# Point mutations in a minibinder against an endospore appendages core domain-containing protein

The target is an endospore appendages core domain-containing protein from Paenibacillus.

Target sequence: MKAVTQTTKQKIVVNVKTGCCRSSKRKKRKCKVKRRFDVCEKICGQIFQKCDGKVRVYFRTVGIRHPSTSVLKIANESECQVKAIINWGSKRKIIEQTIDEYQEAAFVVRSIKNFKIMCTKTNEEDKICKGKFELMICSRRSY

Starting binder sequence: MRLLFEFEDGAEAVMDVQVTPEGDLILLLRRPKGSKMSVRDVSVEAEDGVVYIQFGNLSFAVDEDEDEEDYEGVTVRRLAPNTWRVRILRPPQ

A model of the two together, with the target as the first chain:
Amino acid sequence: MKAVTQTTKQKIVVNVKTGCCRSSKRKKRKCKVKRRFDVCEKICGQIFQKCDGKVRVYFRTVGIRHPSTSVLKIANESECQVKAIINWGSKRKIIEQTIDEYQEAAFVVRSIKNFKIMCTKTNEEDKICKGKFELMICSRRSY
Amino acid sequence: MRLLFEFEDGAEAVMDVQVTPEGDLILLLRRPKGSKMSVRDVSVEAEDGVVYIQFGNLSFAVDEDEDEEDYEGVTVRRLAPNTWRVRILRPPQ
Repeated sequence: MKAVTQTTKQKIVVNVKTGCCRSSKRKKRKCKVKRRFDVCEKICGQIFQKCDGKVRVYFRTVGIRHPSTSVLKIANESECQVKAIINWGSKRKIIEQTIDEYQEAAFVVRSIKNFKIMCTKTNEEDKICKGKFELMICSRRSY
Repeated sequence: MRLLFEFEDGAEAVMDVQVTPEGDLILLLRRPKGSKMSVRDVSVEAEDGVVYIQFGNLSFAVDEDEDEEDYEGVTVRRLAPNTWRVRILRPPQ
């Protein structure tokens, strides 16, 4: 049985102008005035697979030039454990994180290459793992 | 870093923020089932021992060098070396 996932794409231009000081008590904050911007793409989808310990690929990038920050948010909406397996930078950089039943996680990484999901439930391998993910991938533009 | 969220209506949540050696962030949100708090409403950035958080329309920071900070709609108070209480004084968007 193959995992069924739906994705949508939205392009968001983020003009990052680092804000000025936020609190009168925070004298250590610096005000930054730089004009840089990222072009970001937001991809939303659903997690749907058996809790059978098999790894499924949910996203793989192809040829993003000058990548910057990627943000992956995962909500586990099931009784199964979700393990997020995130490759970034190179294929030797891996984050593996377990997300317990009905919990959520977010990952801020520099250059996501792909992410995969493995779901498990002891003695209930036919149970369905459900969830949602939101992935924002940005590439840096400079003036 | 552990953030103990307290909401005006009495709801609670726990967020663990972890910075990897490479500078990446891992956020784990533990909340009661059915809670309306979601990582979808949270953006986090870390720099120089300060974790900046956008939660809905609320903006605040948690600074390793500070024991207390007040922001519009949010108070931050250190309870232990790696634990802060974050009180949300009005509903986020």

Every structure and binding outcome here comes from computation, and none has been measured.

## L to F at position 25

There is reason to expect that L to F at position 25 makes binding much weaker. In the starting design, binder L25 sits in strand 3, lying against target V108 and sharing a backbone hydrogen bond with it. With phenylalanine, the binder has no reliable placement, perhaps because the ring is too bulky for the paired strands. The starting design remains the current lead.

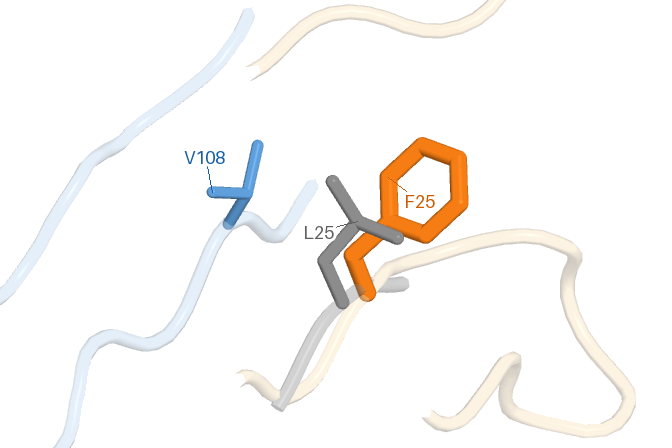
L to F at position 25, with the old side chain in gray, the new one in orange and target V108 in blue. In every panel, a dashed line is a polar contact in that particular model; the text goes by what most predictions agree on, which may be fewer bonds.

## V to Y at position 42

With V to Y at position 42, the binder is predicted to bind more weakly than the current lead. Binder V42, in strand 4, hydrogen bonds to target K73 through its backbone. Tyrosine could in principle do the same, but the mutant's position on the target is uncertain. A large, rigid ring may fit poorly here.

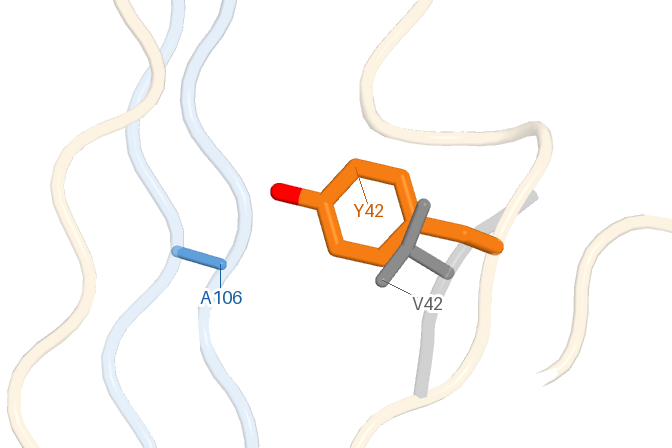
V to Y at position 42, with target A106.

## V to M at position 42

V to M at position 42 produces tighter predicted binding, and this mutant becomes the current lead. The backbone bond to target K73 persists, and binder R31 gains a hydrogen bond to the backbone of target Y102. Methionine adds no target contact itself, so the benefit may be indirect, with its flexible chain fitting where tyrosine's ring does not.

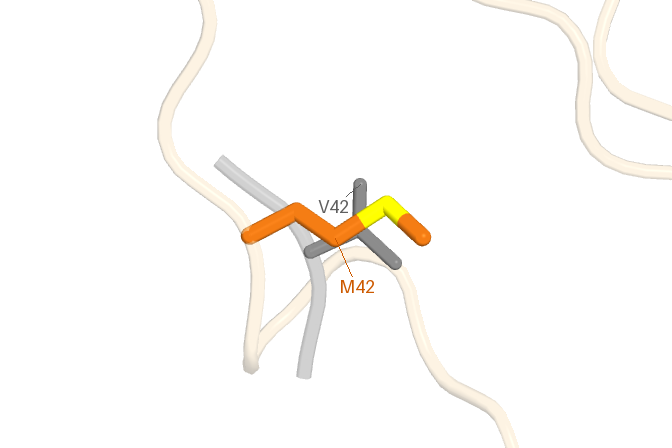
V to M at position 42, with no target residue close enough to show.

## R to G at position 31

The mutant with R to G at position 31 is expected to lose much of its affinity. Binder R31 reaches from a loop to rest against target E104 and form a salt bridge with it, while also hydrogen bonding to target Y102 and Q103. Glycine keeps no stable contact, the binder shifts, and binder I26 loses touch with target Q97. The arginine probably anchors this loop.

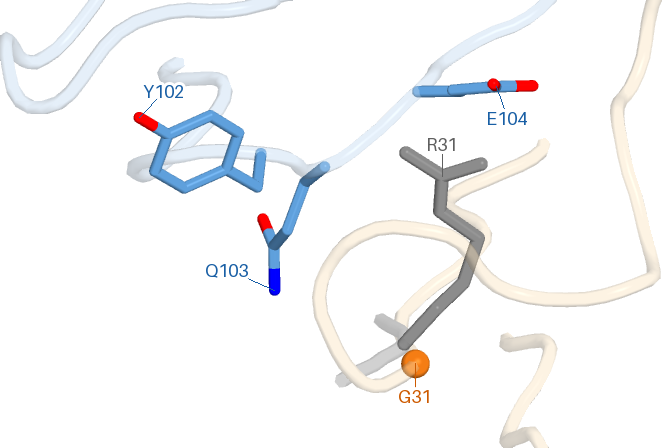
R to G at position 31, with target Y102, Q103 and E104.

## D to T at position 70

Modelled with the target, the mutant with D to T at position 70 appears to bind more strongly, and it becomes the current lead. Binder D70, in strand 7, makes a backbone hydrogen bond to target S23, whereas threonine has no lasting target contact. Elsewhere, the backbone of binder E22 gains a hydrogen bond to target R110. That may contribute, but the local contacts do not explain the gain.

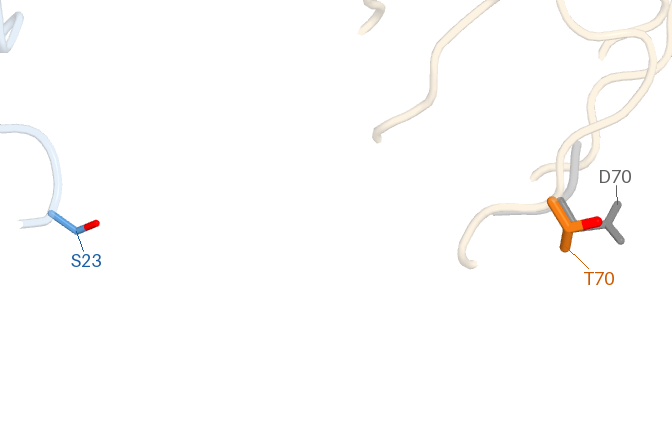
D to T at position 70, with target S23.

## M to D at position 37

M to D at position 37 can be expected to weaken binding greatly. Binder M37, in a loop, only grazes target E104, yet with aspartate the complex cannot be modelled with confidence. A negative charge may be repelled by that glutamate, or may disturb the loop that carries binder S38 and V39 to the target.

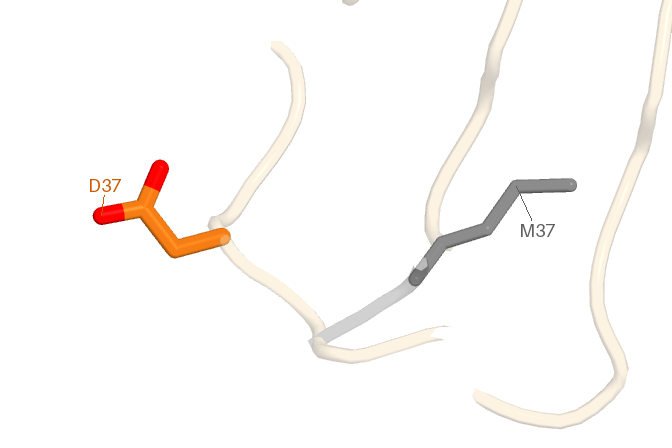
M to D at position 37, with the mutant laid onto the current lead's pose and no target residue close enough to show.

## L to A at position 27

With L to A at position 27, the binder is predicted to bind about as strongly as the current lead, which stays unchanged. Binder L27, in strand 3, pairs its backbone with target A106 and also rests against it. Alanine keeps only the hydrogen bond, and binder V39 loses its contact with the same target residue. The backbone pairing seems to matter more here than side-chain bulk.

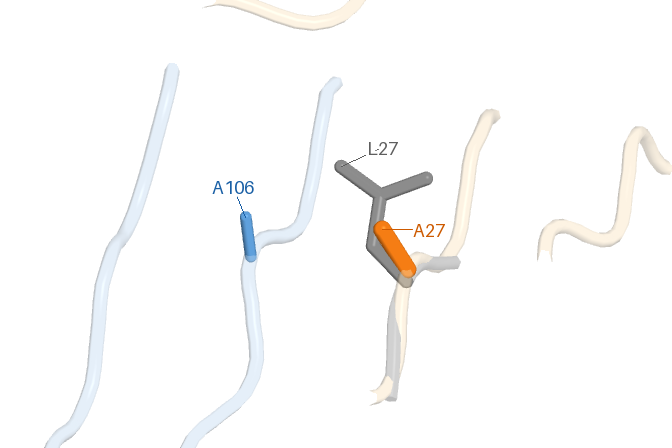
L to A at position 27, with target A106.

## L to A at position 25

Compared with the current lead, L to A at position 25 produces far looser predicted binding. Alanine keeps both the backbone bond and the contact with target V108. Binder D24 gains a salt bridge to target R110, while binder E22 comes away from target W88. These changes hardly explain so large a loss. Since phenylalanine also fares badly, the site probably needs a hydrophobic side chain of about leucine's size.

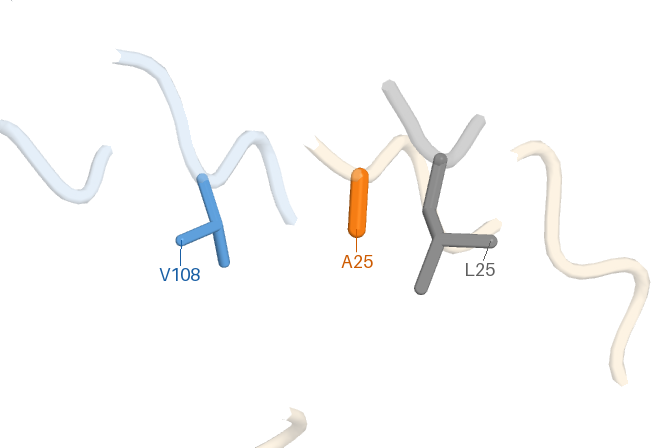
L to A at position 25, with target V108.

## D to W at position 24

The mutant with D to W at position 24 is predicted to lose affinity. Binder D24, in strand 3, sits against target W88 and V109 and hydrogen bonds to the backbone of target R110. Tryptophan extends the contact to target V108 and R110 but loses that hydrogen bond, and binder E22 loses its own bond to target R110. The extra surface apparently does not make up for the polar contacts.

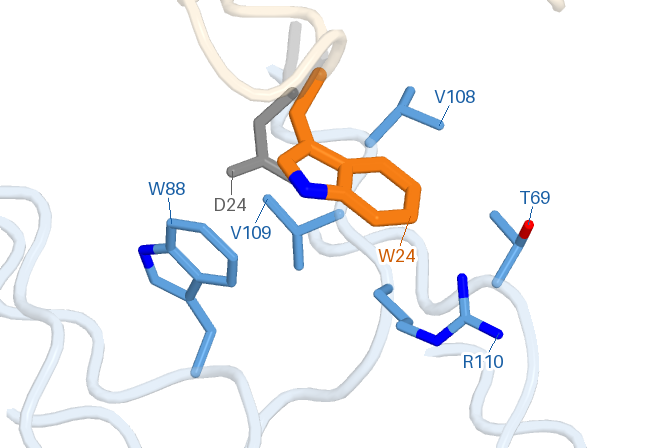
D to W at position 24, with target T69, W88, V108, V109 and R110.

## D to N at position 24

In the modelled complex, D to N at position 24 seems to give a stronger binder, and this mutant becomes the current lead. Asparagine keeps aspartate's contacts with target W88 and V109 and its bond to the target R110 backbone, and adds contact with target I95. The binder shifts, and its E22 loses a salt bridge to target K93. A neutral amide plausibly suits these largely hydrophobic neighbours better than a charge, while preserving the hydrogen bond that tryptophan loses.

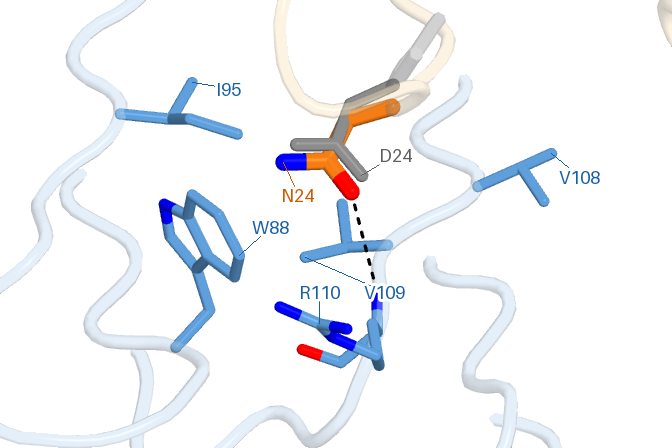
D to N at position 24, with target W88, I95, V108, V109 and R110.

## V to Y at position 39

There is reason to expect much weaker binding from V to Y at position 39. Binder V39, in a loop, nestles among target K73, E104, A105 and A106, with backbone hydrogen bonds to K73 and E104. Tyrosine touches the same residues but loses the bond to E104. The binder moves, and its R30 separates from target Q103, suggesting that the ring is too large for this spot.

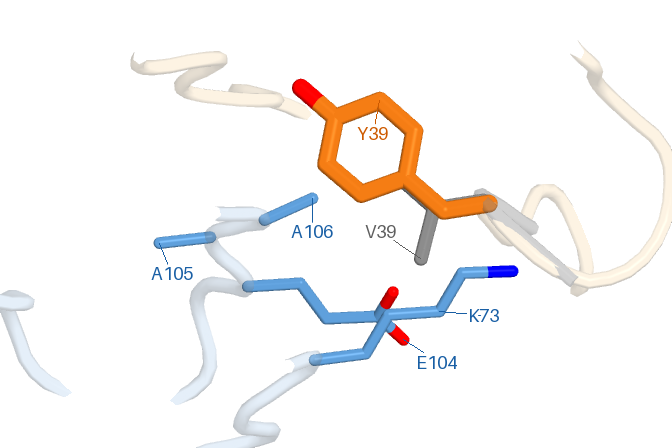
V to Y at position 39, with the old binder laid onto the new pose beside target K73, E104, A105 and A106.

## L to F at position 28

With L to F at position 28, the binder is computed to bind far more weakly than the current lead. Binder L28, in strand 3, leans on target Q97. Phenylalanine only brushes target Q97, T98, E104 and A105, and the binder repositions, bringing its T70 and Y71 into contact with target S23 and R22, respectively. The rigid ring may be unable to settle against this surface.

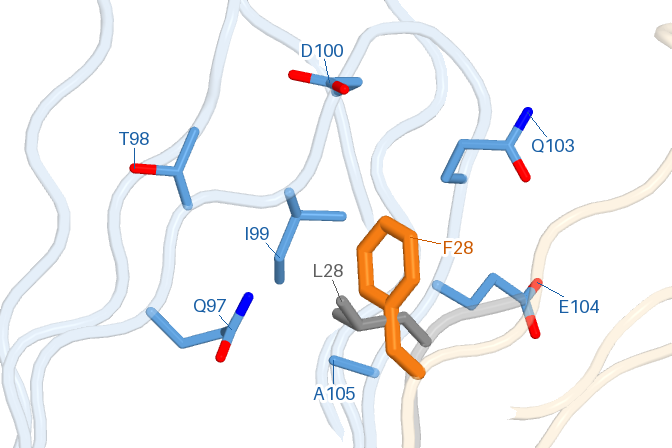
L to F at position 28, with target residues including Q97, T98, E104 and A105.

## L to R at position 28

L to R at position 28 produces predicted binding roughly equivalent to the current lead's, and is not carried forward. Although the binder shifts, arginine preserves leucine's contact with target Q97 and adds a hydrogen bond to it. A flexible chain seems acceptable beside this polar residue where a ring is not, but the added bond brings no clear gain.

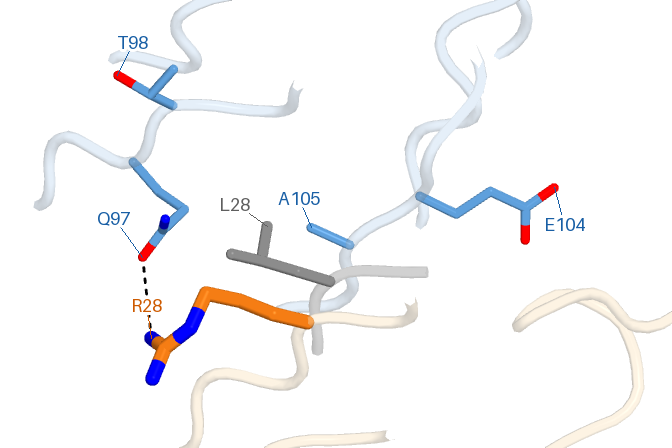
L to R at position 28, with target Q97, T98, E104 and A105.

## M to F at position 37

The mutant with M to F at position 37 is expected to keep about the same affinity, so the current lead retains methionine. The binder's placement changes, but either side chain makes only glancing contact with target E104. Given the result with aspartate, this loop position seems more sensitive to charge or lost hydrophobicity than to added bulk.

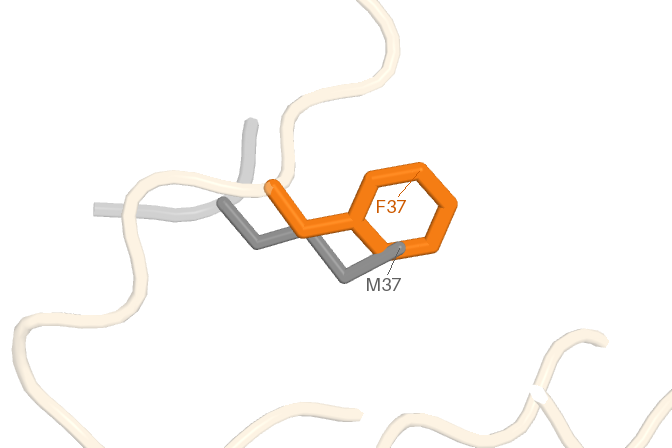
M to F at position 37, with no target residue close enough to show.

## E to D at position 22

Modelled with the target, the mutant with E to D at position 22 seems to bind about as well as the current lead, and is not kept. Binder E22, in a loop, rests against target W88. In a shifted pose, aspartate holds that contact and adds a salt bridge to target K93 and a backbone hydrogen bond to target R110. These polar contacts may be worth little because they compete with water.

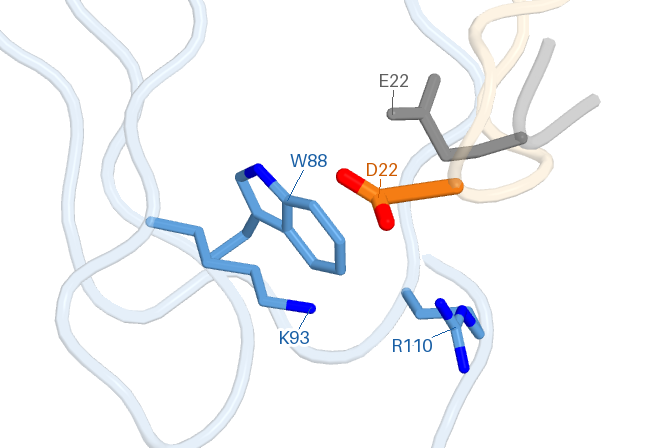
E to D at position 22, with target W88, K93 and R110.

## R to E at position 31

R to E at position 31 can be expected to weaken binding. The binder shifts and loses arginine's salt bridge to target E104 and the hydrogen bonds to target Y102 and Q103, leaving only a faint contact with Y102. Glutamate is probably repelled by target E104. Together with the glycine mutant, this argues for a long, positively charged side chain here.

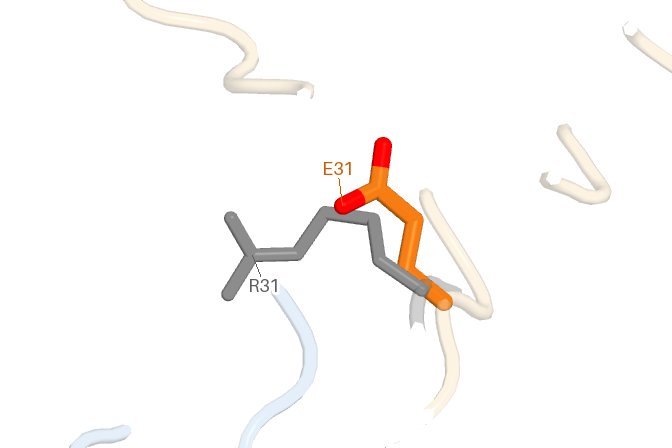
R to E at position 31, with the old binder laid onto the new pose and no target residue close enough to show.

## L to M at position 29

With L to M at position 29, the binder is predicted to bind more weakly than the current lead. Either residue pairs its strand 3 backbone with target E104. As the binder shifts, its R30 gains a backbone hydrogen bond to target Q103 and its V39 loses contact with target A105. Leucine's branched shape may help position the loop around V39, though the contacts leave the cause uncertain.

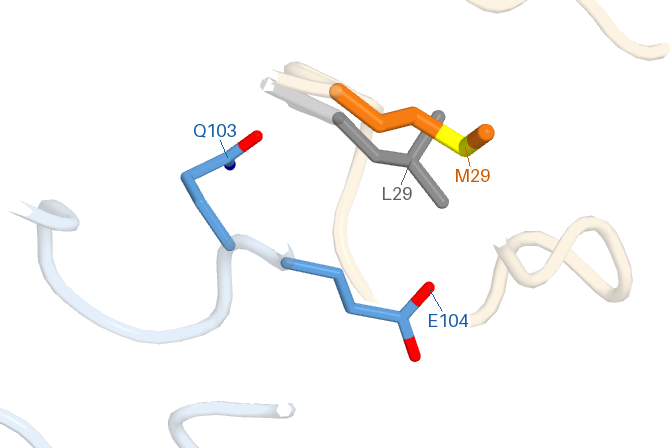
L to M at position 29, with target Q103 and E104.

## The final design and what the target wants

The best design overall carries V to M at position 42, D to T at position 70 and D to N at position 24. It is predicted to bind far better than the starting design, with a confidently modelled interface.

Final binder sequence: MRLLFEFEDGAEAVMDVQVTPEGNLILLLRRPKGSKMSVRDMSVEAEDGVVYIQFGNLSFAVDEDEDEETYEGVTVRRLAPNTWRVRILRPPQ

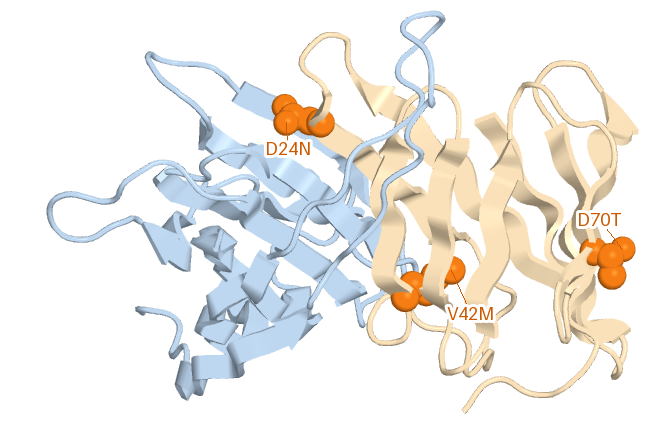
The final complex, with the target in pale blue, the binder in pale orange and the side chains that differ from the start as orange spheres.

The predictions favor a binder that pairs a strand with the target's, with binder positions 25, 27 and 29 hydrogen bonding to the backbones of target V108, A106 and E104. Leucine is preferred at 25 and 29, while 27 tolerates alanine. Between them, binder I26 covers target I95, Q97 and F107, and position 28 accepts leucine or arginine against target Q97.

At one end of that strand, the predictions favor a small, neutral hydrogen-bonding residue at binder position 24, and just past the other, arginine at 31 facing target E104. Binder positions 39 and 42 hold target K73 through their backbones, with compact valine preferred at 39 and flexible methionine at 42. Threonine is favored at 70, apparently indirectly.

In the binder, the predictions argue against aromatic rings at 24, 25, 28, 39 and 42, against trimming the side chain at 25 or 31, and against negative charge at 31 or 37, near target E104.